# Antibody variants against an Acetobacteraceae copper chaperone

The target is a copper chaperone from Acetobacteraceae.

Target sequence: MIRFHIPNMTCGGCAKGVAATIRDADPQAEAQVDLEKREVTVERASLDAVALAEHLLRDGWHAERLGG

Starting antibody Fv, with VH and VL each numbered sequentially: VH: QVQLVQSGAEVKKPGASVKVSCKASGYDFTYYGINWMRQAPGQGLEWMGWIRPLDGDTKYADKFQGRVTFTLDTSISTAYMELSRLRSDDTAVYYCARQLGLSRLPDYWGQGTLVTVSS VL: DVVMTQSPLSLPVTLGQPASISCRSSQSLLHEYGFNVLHWYLQKPGQSPQLLIYKVSNRFSGVPDRFSGSGSGTDFTLKISRVEAEDVGVYYCMQGGDTPLTFGQGTKLEIK

This is the structural model for those sequences.
């Protein structure tokens, strides 16, 4: 549903951090990470993309919204 | 612009309760947490706890557990803090602040509400 | 509770000169995901606190680049490269890593 490219998500530990930020902000959401592309897909989000990106940014993840 | 506007100053007697409101604007109220802090005259800042408007989850600092309650009215984007059994050492300016991230970052703060407890 | 200790508590500074404020925590602020959960606030006279620096070194929106932060673990520093009159107030560090969230005692910056 909502997709981000996160250039600084470079390892499995980073992926866990990204997922943790999303889960803390939006407990009902499900994050699926593609480390090769440095992308995350967020399903069943209650938050919109702007708010999710702001939570990610404040935790140090430089999320760029992807179109679809 | 993100703005948190709090209710006006209050004067209370020991043993009473006070309820401070915090109205949010410029963002979607349910997407970000609300912290509550206080500052006694001439002193530093003290965290009281927080609430997540999305689902109503709360955390109270142990010092205030049993005396403080956080509530919400999401239809008017407003958070409330109620402190009961007031004592003179509860005299302080009370602040709400927006919170986000795992770093628990209060980024935008209300203007503060002075609560004076005196006999 | 994590104790945050600031030094100095009073900081008179000449306009245009640098200033430095130390903040030490009683335990490491390094989060399991690799960032230090330390923030800096300025409370100008008669105002509410305002965020300056989050997560050690990140300037919040609208904060001038003369403010910088550094440190890790238990030792952190806020620096002002050239103090201006608008910088007067009380500076607080805050940790967000463990509840209750805790603040330093404050450092009062004044122009001498």
């Amino acid at each position: 549903m909502i997709r981000f490219h996160i250039p600084n998500m470079t390892c499995g530990g980073c992926a866990k951090g990204v997922a943790a930020t999303i889960r803390d902000a939006d407990p009902q959401a499900e994050a699926q990470v593609d480390l090769e592309k440095r992308e995350v897909t967020v399903e069943r989000a209650s938050l919109d993309a702007v708010a999710l990106a702001e939570h990610l940014l404040r935790d140090g993840w430089h999320a760029e919204r992807l179109g679809g | 612009q993100v703005q948190l506007v709090q209710s006006g100053a209050e004067v209370k007697k020991p043993g009473a309760s006070v309820k401070v409101s915090c109205k949010a604007s410029g963002y979607d109220f349910t997407y970000y947490g609300i912290n509550w802090m206080r500052q006694a005259p001439g002193q530093g800042l003290e965290w009281m706890g927080w609430i997540r408007p999305l689902d109503g989850d709360t955390k109270y600092a142990d010092k205030f557990q049993g005396r403080v309650t956080f509530t919400l009215d999401t239809s008017i984007s407003t958070a409330y803090m109620e402190l009961s059994r007031l004592r003179s050492d509860d005299t302080a300016v009370y602040y709400c602040a927006r919170q986000l991230g795992l770093s628990r970052l209060p980024d935008y703060w209300g203007q503060g509400t002075l609560v004076t407890v005196s006999s | 509770d994590v104790v945050m200790t600031q030094s100095p508590l009073s900081l008179p500074v000449t306009l245009g000169q640098p200033a430095s404020i130390s903040c030490r925590s009683s335990q490491s602020l390094l989060h399991e995901y690799g960032f230090n959960v330390l923030h800096w606030y300025l409370q100008k006279p008669g105002q509410s606190p305002q965020l300056l620096i989050y997560k050690v070194s990140n300037r919040f929106s609208g904060v001038p680049d003369r403010f910088s932060g550094s440190g890790s673990g238990t030792d952190f520093t806020l620096k002002i490269s050239r103090v201006e009159a608008e910088d007067v107030g009380v500076y607080y560090c805050m940790q967000g890593g463990d509840t209750p969230l805790t603040f330093g005692q404050g450092t009062k910056l004044e122009i001498k």

All structures and binding effects described here are computed predictions, not laboratory measurements.

## 1. What do VH Y31I, VH L54F and VL Y33F do together?

VH Tyr31 lies against target Leu47, Asp48 and Ala51, and its backbone hydrogen-bonds to His55. VH Leu54 touches target Ser46 and Leu47, while VL Tyr33 covers target Lys16, Gly17 and Ala20.

The modelled interface deteriorates sharply, leaving the starting design as the incumbent. The candidate cannot be placed reliably on the target, so no single replacement can be blamed.

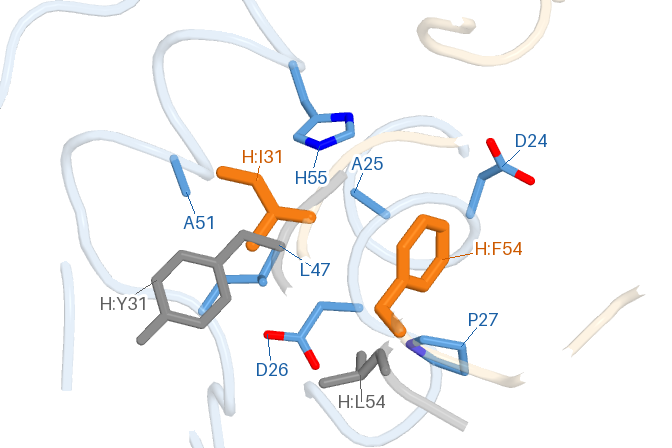
VH Y31I and L54F near target Pro27, Leu47, Ala51 and His55, with old side chains gray, new ones orange and target residues blue. In every panel, a dashed line is a polar contact in that particular model; some don't hold up in repeat predictions, and the text doesn't count them.

## 2. How does VH R52Q fare?

VH Arg52 hydrogen-bonds to the backbone of target Asp24 and rests on Pro27.

Predicted affinity decreases, and the incumbent stays. Glutamine makes no lasting contact with the target, probably because it lacks arginine's reach.

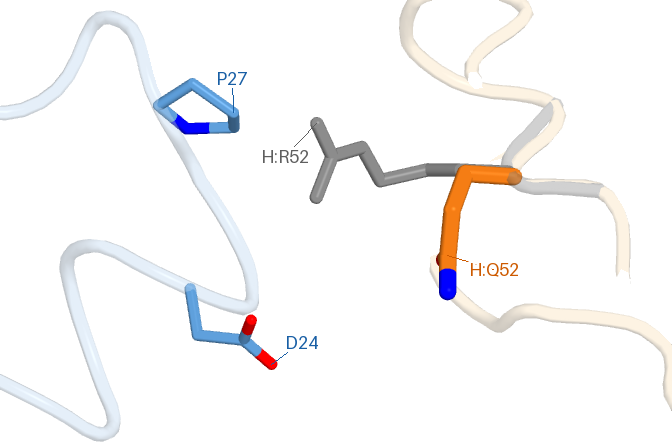
VH R52Q beside target Asp24 and Pro27.

## 3. What follows from VH L100V?

VH Leu100, in CDR-H3, sits against Glu54, His55 and Arg58 on a target helix.

Predicted affinity increases greatly, and this candidate becomes the incumbent. Valine keeps the His55 and Arg58 contacts, though here it misses Glu54. Its shorter, beta-branched side chain may let the loop settle against the helix with less crowding.

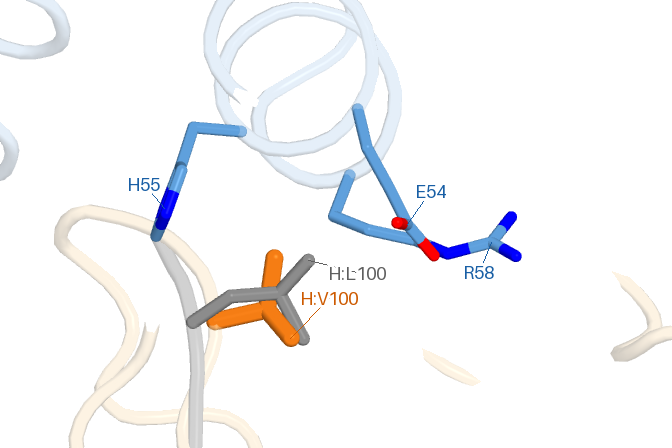
VH L100V with target Glu54, His55 and Arg58.

## 4. What is the effect of VL K55Q?

VL Lys55, in CDR-L2, touches target Asp59 and hydrogen-bonds to its backbone.

Predicted affinity is about the same, so lysine stays. Glutamine still touches Asp59 without the bond, while VH Arg52 loses target Pro27 and VH Leu54 loses target Ser46. The lysine's charge and hydrogen bond appear dispensable.

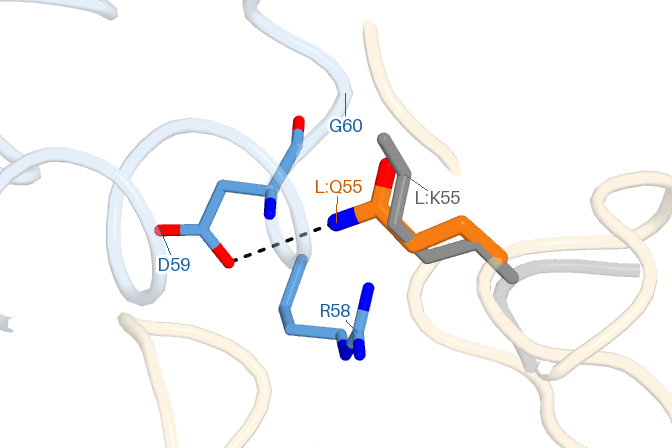
VL K55Q near target Arg58, Asp59 and Gly60.

## 5. What happens with VH R98Y?

VH Arg98, at the base of CDR-H3, forms a salt bridge with target Glu54.

This replacement is expected to hurt badly and is dropped. Tyrosine only grazes Glu54. Among other shifts, VH Tyr32 leaves target Ala51 and VL Tyr54 loses its hydrogen bond to target Arg58. The likeliest cause is that a neutral ring cannot give Glu54 a countercharge.

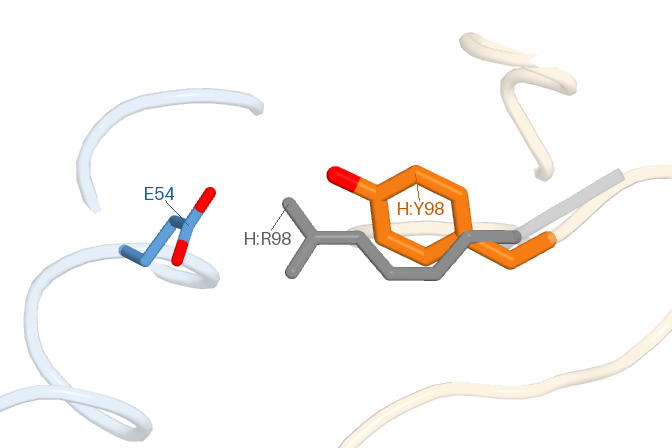
VH R98Y beside target Glu54.

## 6. How do VH R52N, D55E and G101A combine?

In CDR-H2, Arg52 engages target Asp24 and Pro27, and VH Asp55 just brushes that proline. In CDR-H3, the Gly101 backbone hydrogen-bonds to target His55.

The modelled interface deteriorates, and none of these is kept. VH Asn52 has no stable partner, although VH Glu55 now rests on Pro27. VH Ala101 retains the backbone bond and adds contact with target Arg58 and Asp59. Losing the arginine could explain the result, as in candidate 2, but the effects are not separated.

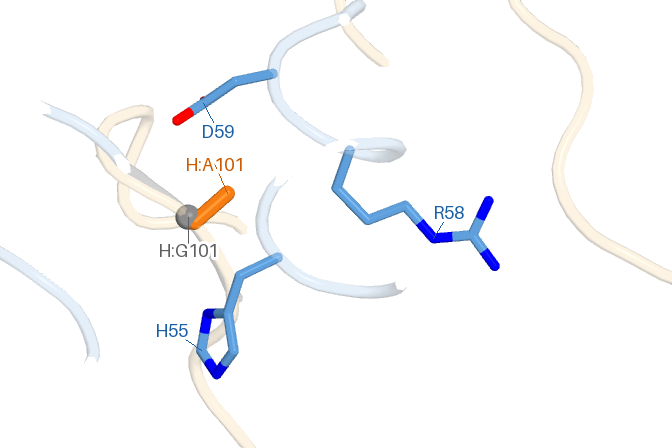
VH G101A with target His55, Arg58 and Asp59.

## 7. What does VH P106L do?

VH Pro106, in CDR-H3, makes no sustained contact with the target.

The modelled interface improves, and Leu106 joins the incumbent. Leucine has no steady target contact either, but other residues adjust. VH Ser103 gains a hydrogen bond to target Asp59, VH Val100 reaches target Glu54, and VH Leu54 meets target Leu47. Meanwhile VH Leu102 leaves target Thr21, and VH Arg104 loses a salt bridge to target Asp24. The benefit is probably indirect, from releasing proline's constraint on the loop.

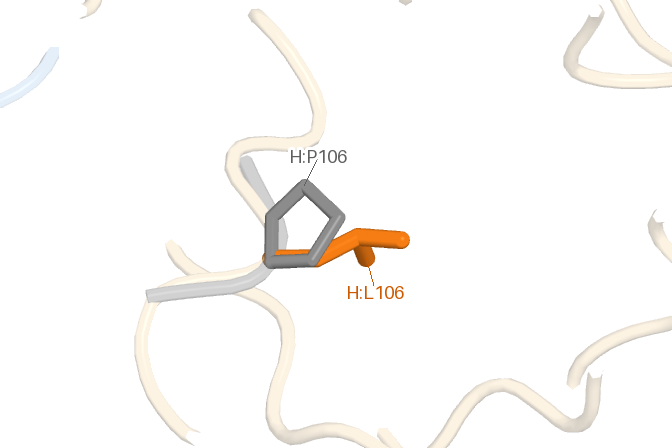
VH P106L, with no target residue near enough to draw.

## 8. How does the interface respond to VH S103H?

VH Ser103 now hydrogen-bonds to target Asp59 through both its backbone and its hydroxyl.

Predicted affinity decreases steeply, so serine remains. Histidine keeps the backbone bond, but its ring merely leans on Asp59. New contacts elsewhere, including a salt bridge from VH Arg104 to target Asp24, do not compensate. A small hydrogen-bond donor seems to suit this carboxylate better than a bulky ring.

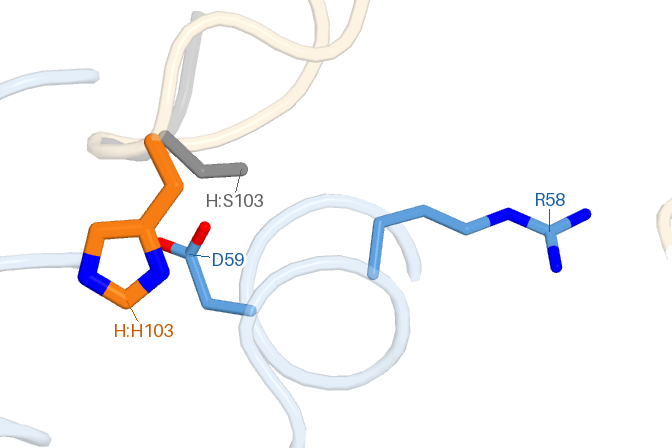
VH S103H beside target Arg58 and Asp59.

## 9. What comes of VH D28T, D55N and L105T?

VH Asp28, in CDR-H1, has no stable target contact. VH Asp55 skims target Pro27, and VH Leu105, in CDR-H3, lies against target Arg58.

The combination is expected to help, and all three replacements are carried forward. Their own contacts change little, but VH Asp107 gains a salt bridge to Arg58. That target arginine also loses its hydrogen bond to VL Tyr54 and comes near the like charge of VH Arg98. The smaller threonine at 105 may make room for the bridge, and removing two aspartates may suit this acidic site, but neither effect is isolated.

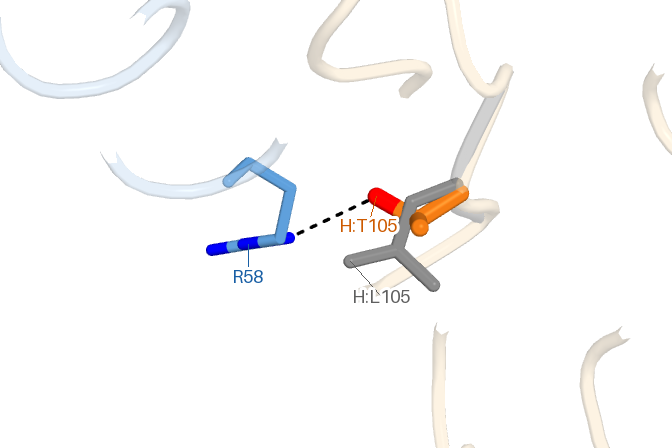
VH L105T beside target Arg58.

## 10. What do VH Y32N, R52K and Q99R bring?

VH Tyr32, in CDR-H1, covers target Ala51, Glu54 and His55 and hydrogen-bonds to Glu54. VH Arg52 holds target Asp24 and Pro27, while VH Gln99 lightly contacts target Asp24 and His55.

Predicted affinity decreases, and the incumbent stands. VH Lys52 and Arg99 both form salt bridges with Asp24, but VH Asn32 scarcely reaches the helix and the lysine misses Pro27. The lost packing plausibly outweighs the new charge pairs.

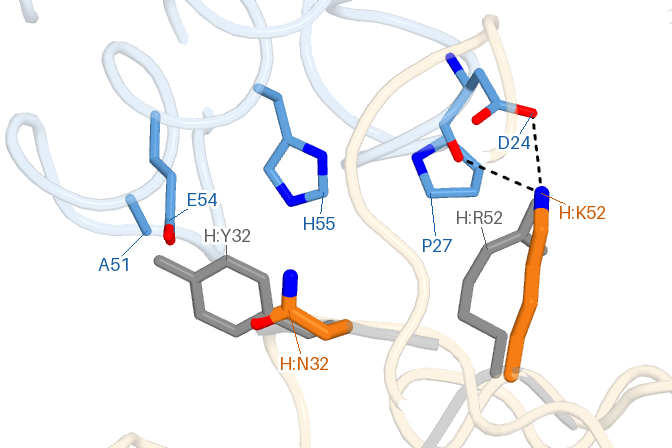
VH Y32N and R52K with target Asp24, Pro27, Ala51, Glu54 and His55.

## 11. How does VH S103D fare with VL Y33F and Y54D?

VH Ser103 hydrogen-bonds to target Asp59. VL Tyr33, in CDR-L1, covers target Lys16, Gly17 and Ala20, and the framework residue VL Tyr54 flanks target Arg58.

The modelled interface deteriorates severely, and the set is discarded. VL Phe33 preserves the tyrosine's contacts, and VL Asp54 forms a salt bridge with Arg58. VH Asp103, however, loses the bonds to Asp59 and places a negative charge beside it. Repulsion is a likely contributor, though the other replacements may share the cost.

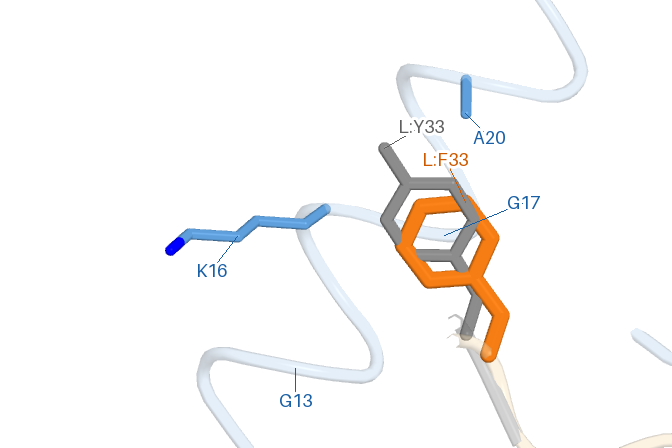
VL Y33F near target Gly13, Lys16, Gly17 and Ala20.

## 12. What is the effect of VH T105Y?

VH Thr105 sits against target Arg58.

A large decrease in predicted affinity leaves threonine in place. Tyrosine hardly contacts Arg58, and target Glu54 loses both its salt bridge to VH Arg98 and its packing with VH Tyr32 and Val100. The ring is probably too large and disturbs its neighbours.

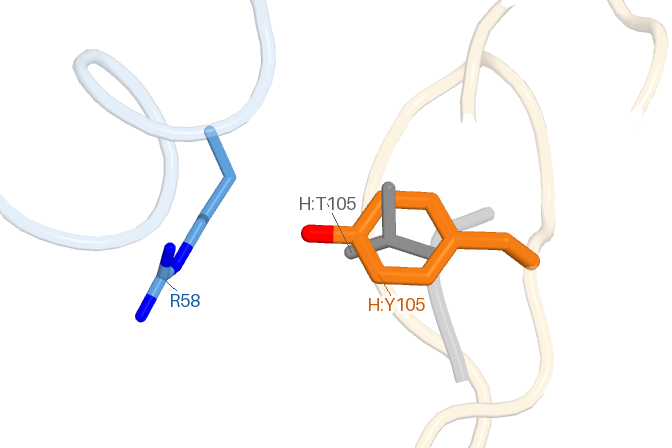
VH T105Y beside target Arg58.

## 13. What happens with VH T105I?

The same threonine, next to target Arg58, becomes a nonpolar residue that is also beta-branched.

Predicted affinity is essentially unchanged, and the incumbent stays. Isoleucine keeps the contact with Arg58, which regains its hydrogen bond to VL Tyr54 and loses its packing with VH Asp107. Shape seems to matter more here than threonine's hydroxyl.

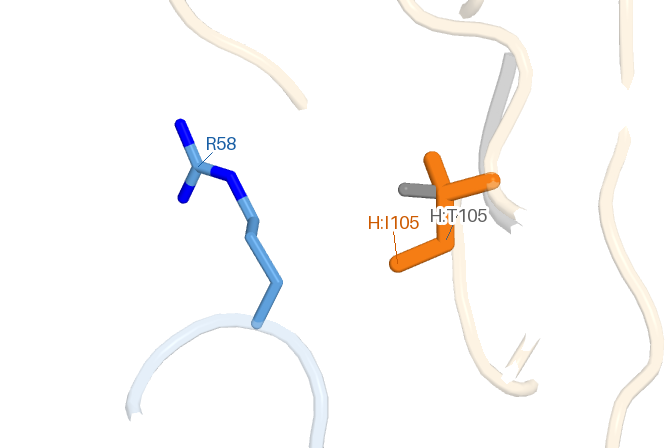
VH T105I beside target Arg58.

## 14. How do VH Y31I, VH L54N and VL F35Y combine?

VH Tyr31 contacts target Leu47, Asp48, Ala51 and His55. VH Leu54 now touches target Asp26, Ser46 and Leu47, and VL Phe35, in CDR-L1, meets target Asp59.

Together these are expected to hurt greatly, and none is retained. The prediction yields no trustworthy arrangement of the complex. Candidate 1 also changes VH Tyr31 and Leu54 and fares similarly, suggesting that one or both help seat the antibody.

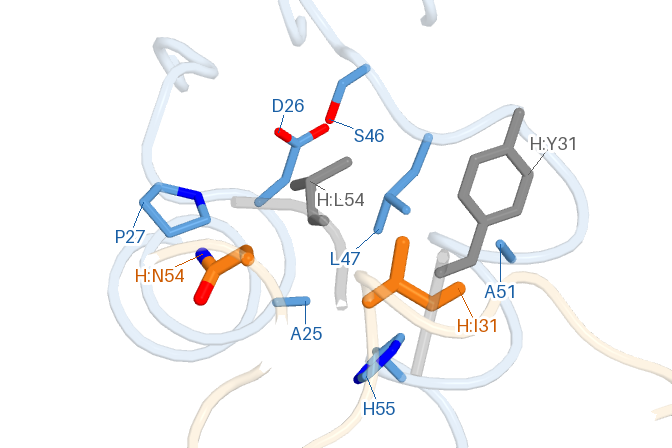
VH Y31I and L54N near target Asp26, Ser46, Leu47, Ala51 and His55.

## 15. What does VL Y54F do?

In the incumbent, VL Tyr54 rests on target Arg58 without hydrogen-bonding to it.

The modelled interface holds roughly level, so tyrosine is kept. Phenylalanine makes the same contact, which suggests that the ring does the work and the hydroxyl adds little.

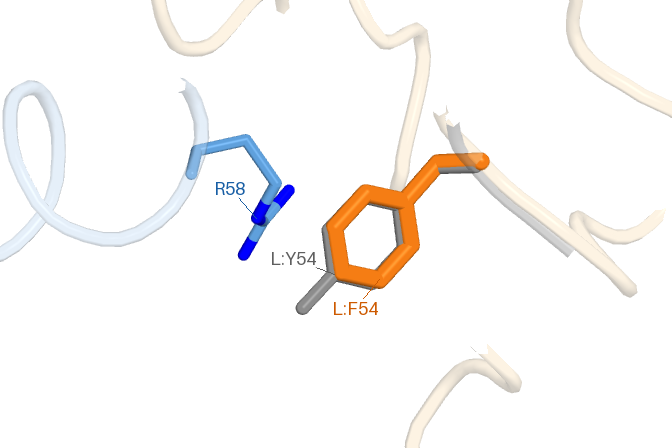
VL Y54F beside target Arg58.

## 16. What follows from VL G97L?

VL Gly97, in CDR-L3, has no regular partner on the target.

The replacement is expected neither to help nor to hurt, and glycine stays. Leucine also finds no partner, presumably because the position lies outside the interface. VL Phe35 loses contact with target Asp59 at no evident cost.

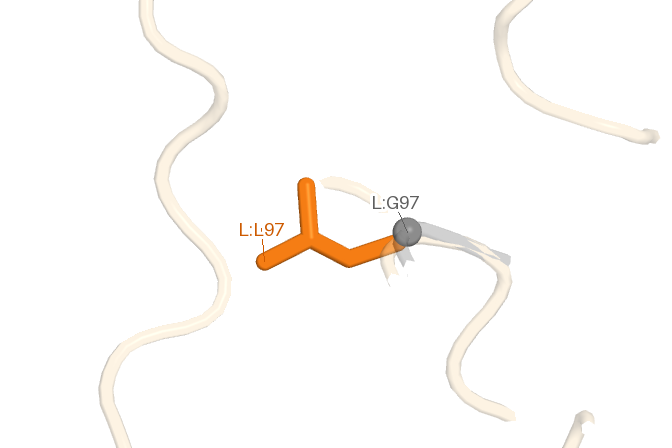
VL G97L, with no target residue close enough to show.

## 17. How does VH G101Y fare?

VH Gly101 lies close to the target helix, with its backbone hydrogen-bonded to His55.

Predicted affinity decreases sharply, and the incumbent is retained. Tyrosine loses that bond and only brushes target Asp24 and Asp59. VH Val100 parts from target Glu54, and VH Thr105 and Asp107 no longer press against target Arg58. Since alanine preserves the bond in candidate 6, the ring's bulk probably displaces the loop.

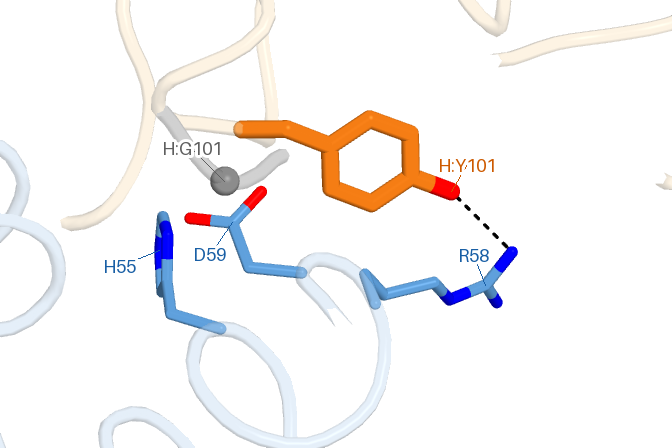
VH G101Y with target His55, Arg58 and Asp59.

## 18. What comes of VH L54Y?

VH Leu54, in CDR-H2, nestles against the target loop residues Asp26, Ser46 and Leu47.

The modelled interface deteriorates greatly, so leucine remains. Tyrosine gives up those contacts for target Pro27, while VH Arg52 leaves Pro27 and gains a salt bridge to target Asp24. The long, flat side chain apparently cannot fit where leucine does.

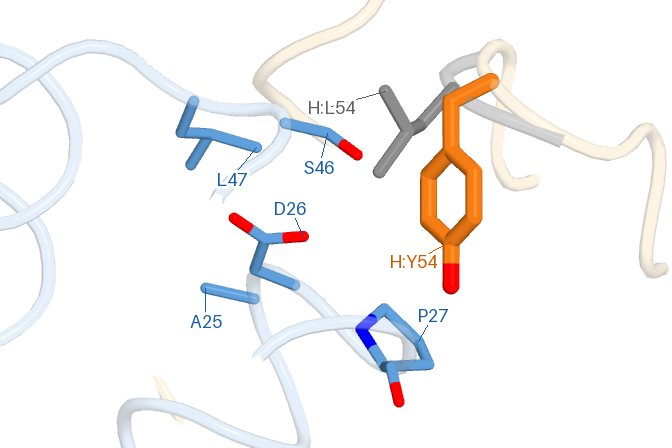
VH L54Y near target Asp26, Pro27, Ser46 and Leu47.

## Which design comes out best?

Candidate 9 is best overall, carrying VH D28T, D55N, L100V, L105T and P106L with VL unchanged. Its predicted affinity is far above that of the starting design, and its interface is modelled with confidence.

Final sequence: VH: QVQLVQSGAEVKKPGASVKVSCKASGYTFTYYGINWMRQAPGQGLEWMGWIRPLNGDTKYADKFQGRVTFTLDTSISTAYMELSRLRSDDTAVYYCARQVGLSRTLDYWGQGTLVTVSS VL: DVVMTQSPLSLPVTLGQPASISCRSSQSLLHEYGFNVLHWYLQKPGQSPQLLIYKVSNRFSGVPDRFSGSGSGTDFTLKISRVEAEDVGVYYCMQGGDTPLTFGQGTKLEIK

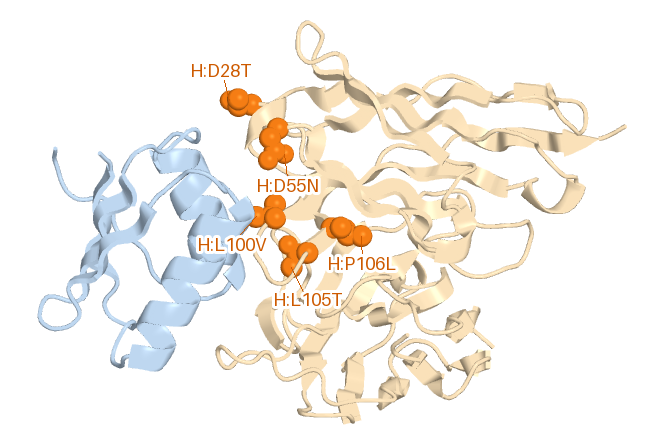
The whole final complex, with the target pale blue, the binder pale orange and the side chains that differ from the start as orange spheres.

## What does this target want from a binder?

The predictions favor a CDR-H3 fitted closely to the target helix bearing Glu54, His55, Arg58 and Asp59. In VH, that means arginine at 98 to pair with Glu54, valine at 100, glycine at 101 with its backbone bonded to His55, and serine at 103 to bond with Asp59. VH position 105 accepts threonine or isoleucine, and leucine is preferred to proline at 106, probably for the loop's shape.

Around this core, they favor the long VH Arg52 reaching target Asp24 and the aliphatic VH Leu54 against the target loops. The aromatic VH Tyr31 and Tyr32 also look worth keeping, although that evidence comes only from combined replacements. VL appears more tolerant, accepting phenylalanine at 54, glutamine at 55 or leucine at 97.

The predictions argue against aromatic rings at VH 54, 98, 101, 103 and 105, and probably against a negative charge beside target Asp59. They also caution against trading existing packing and hydrogen bonds for new salt bridges, since several candidates gain a bridge and still lose predicted affinity.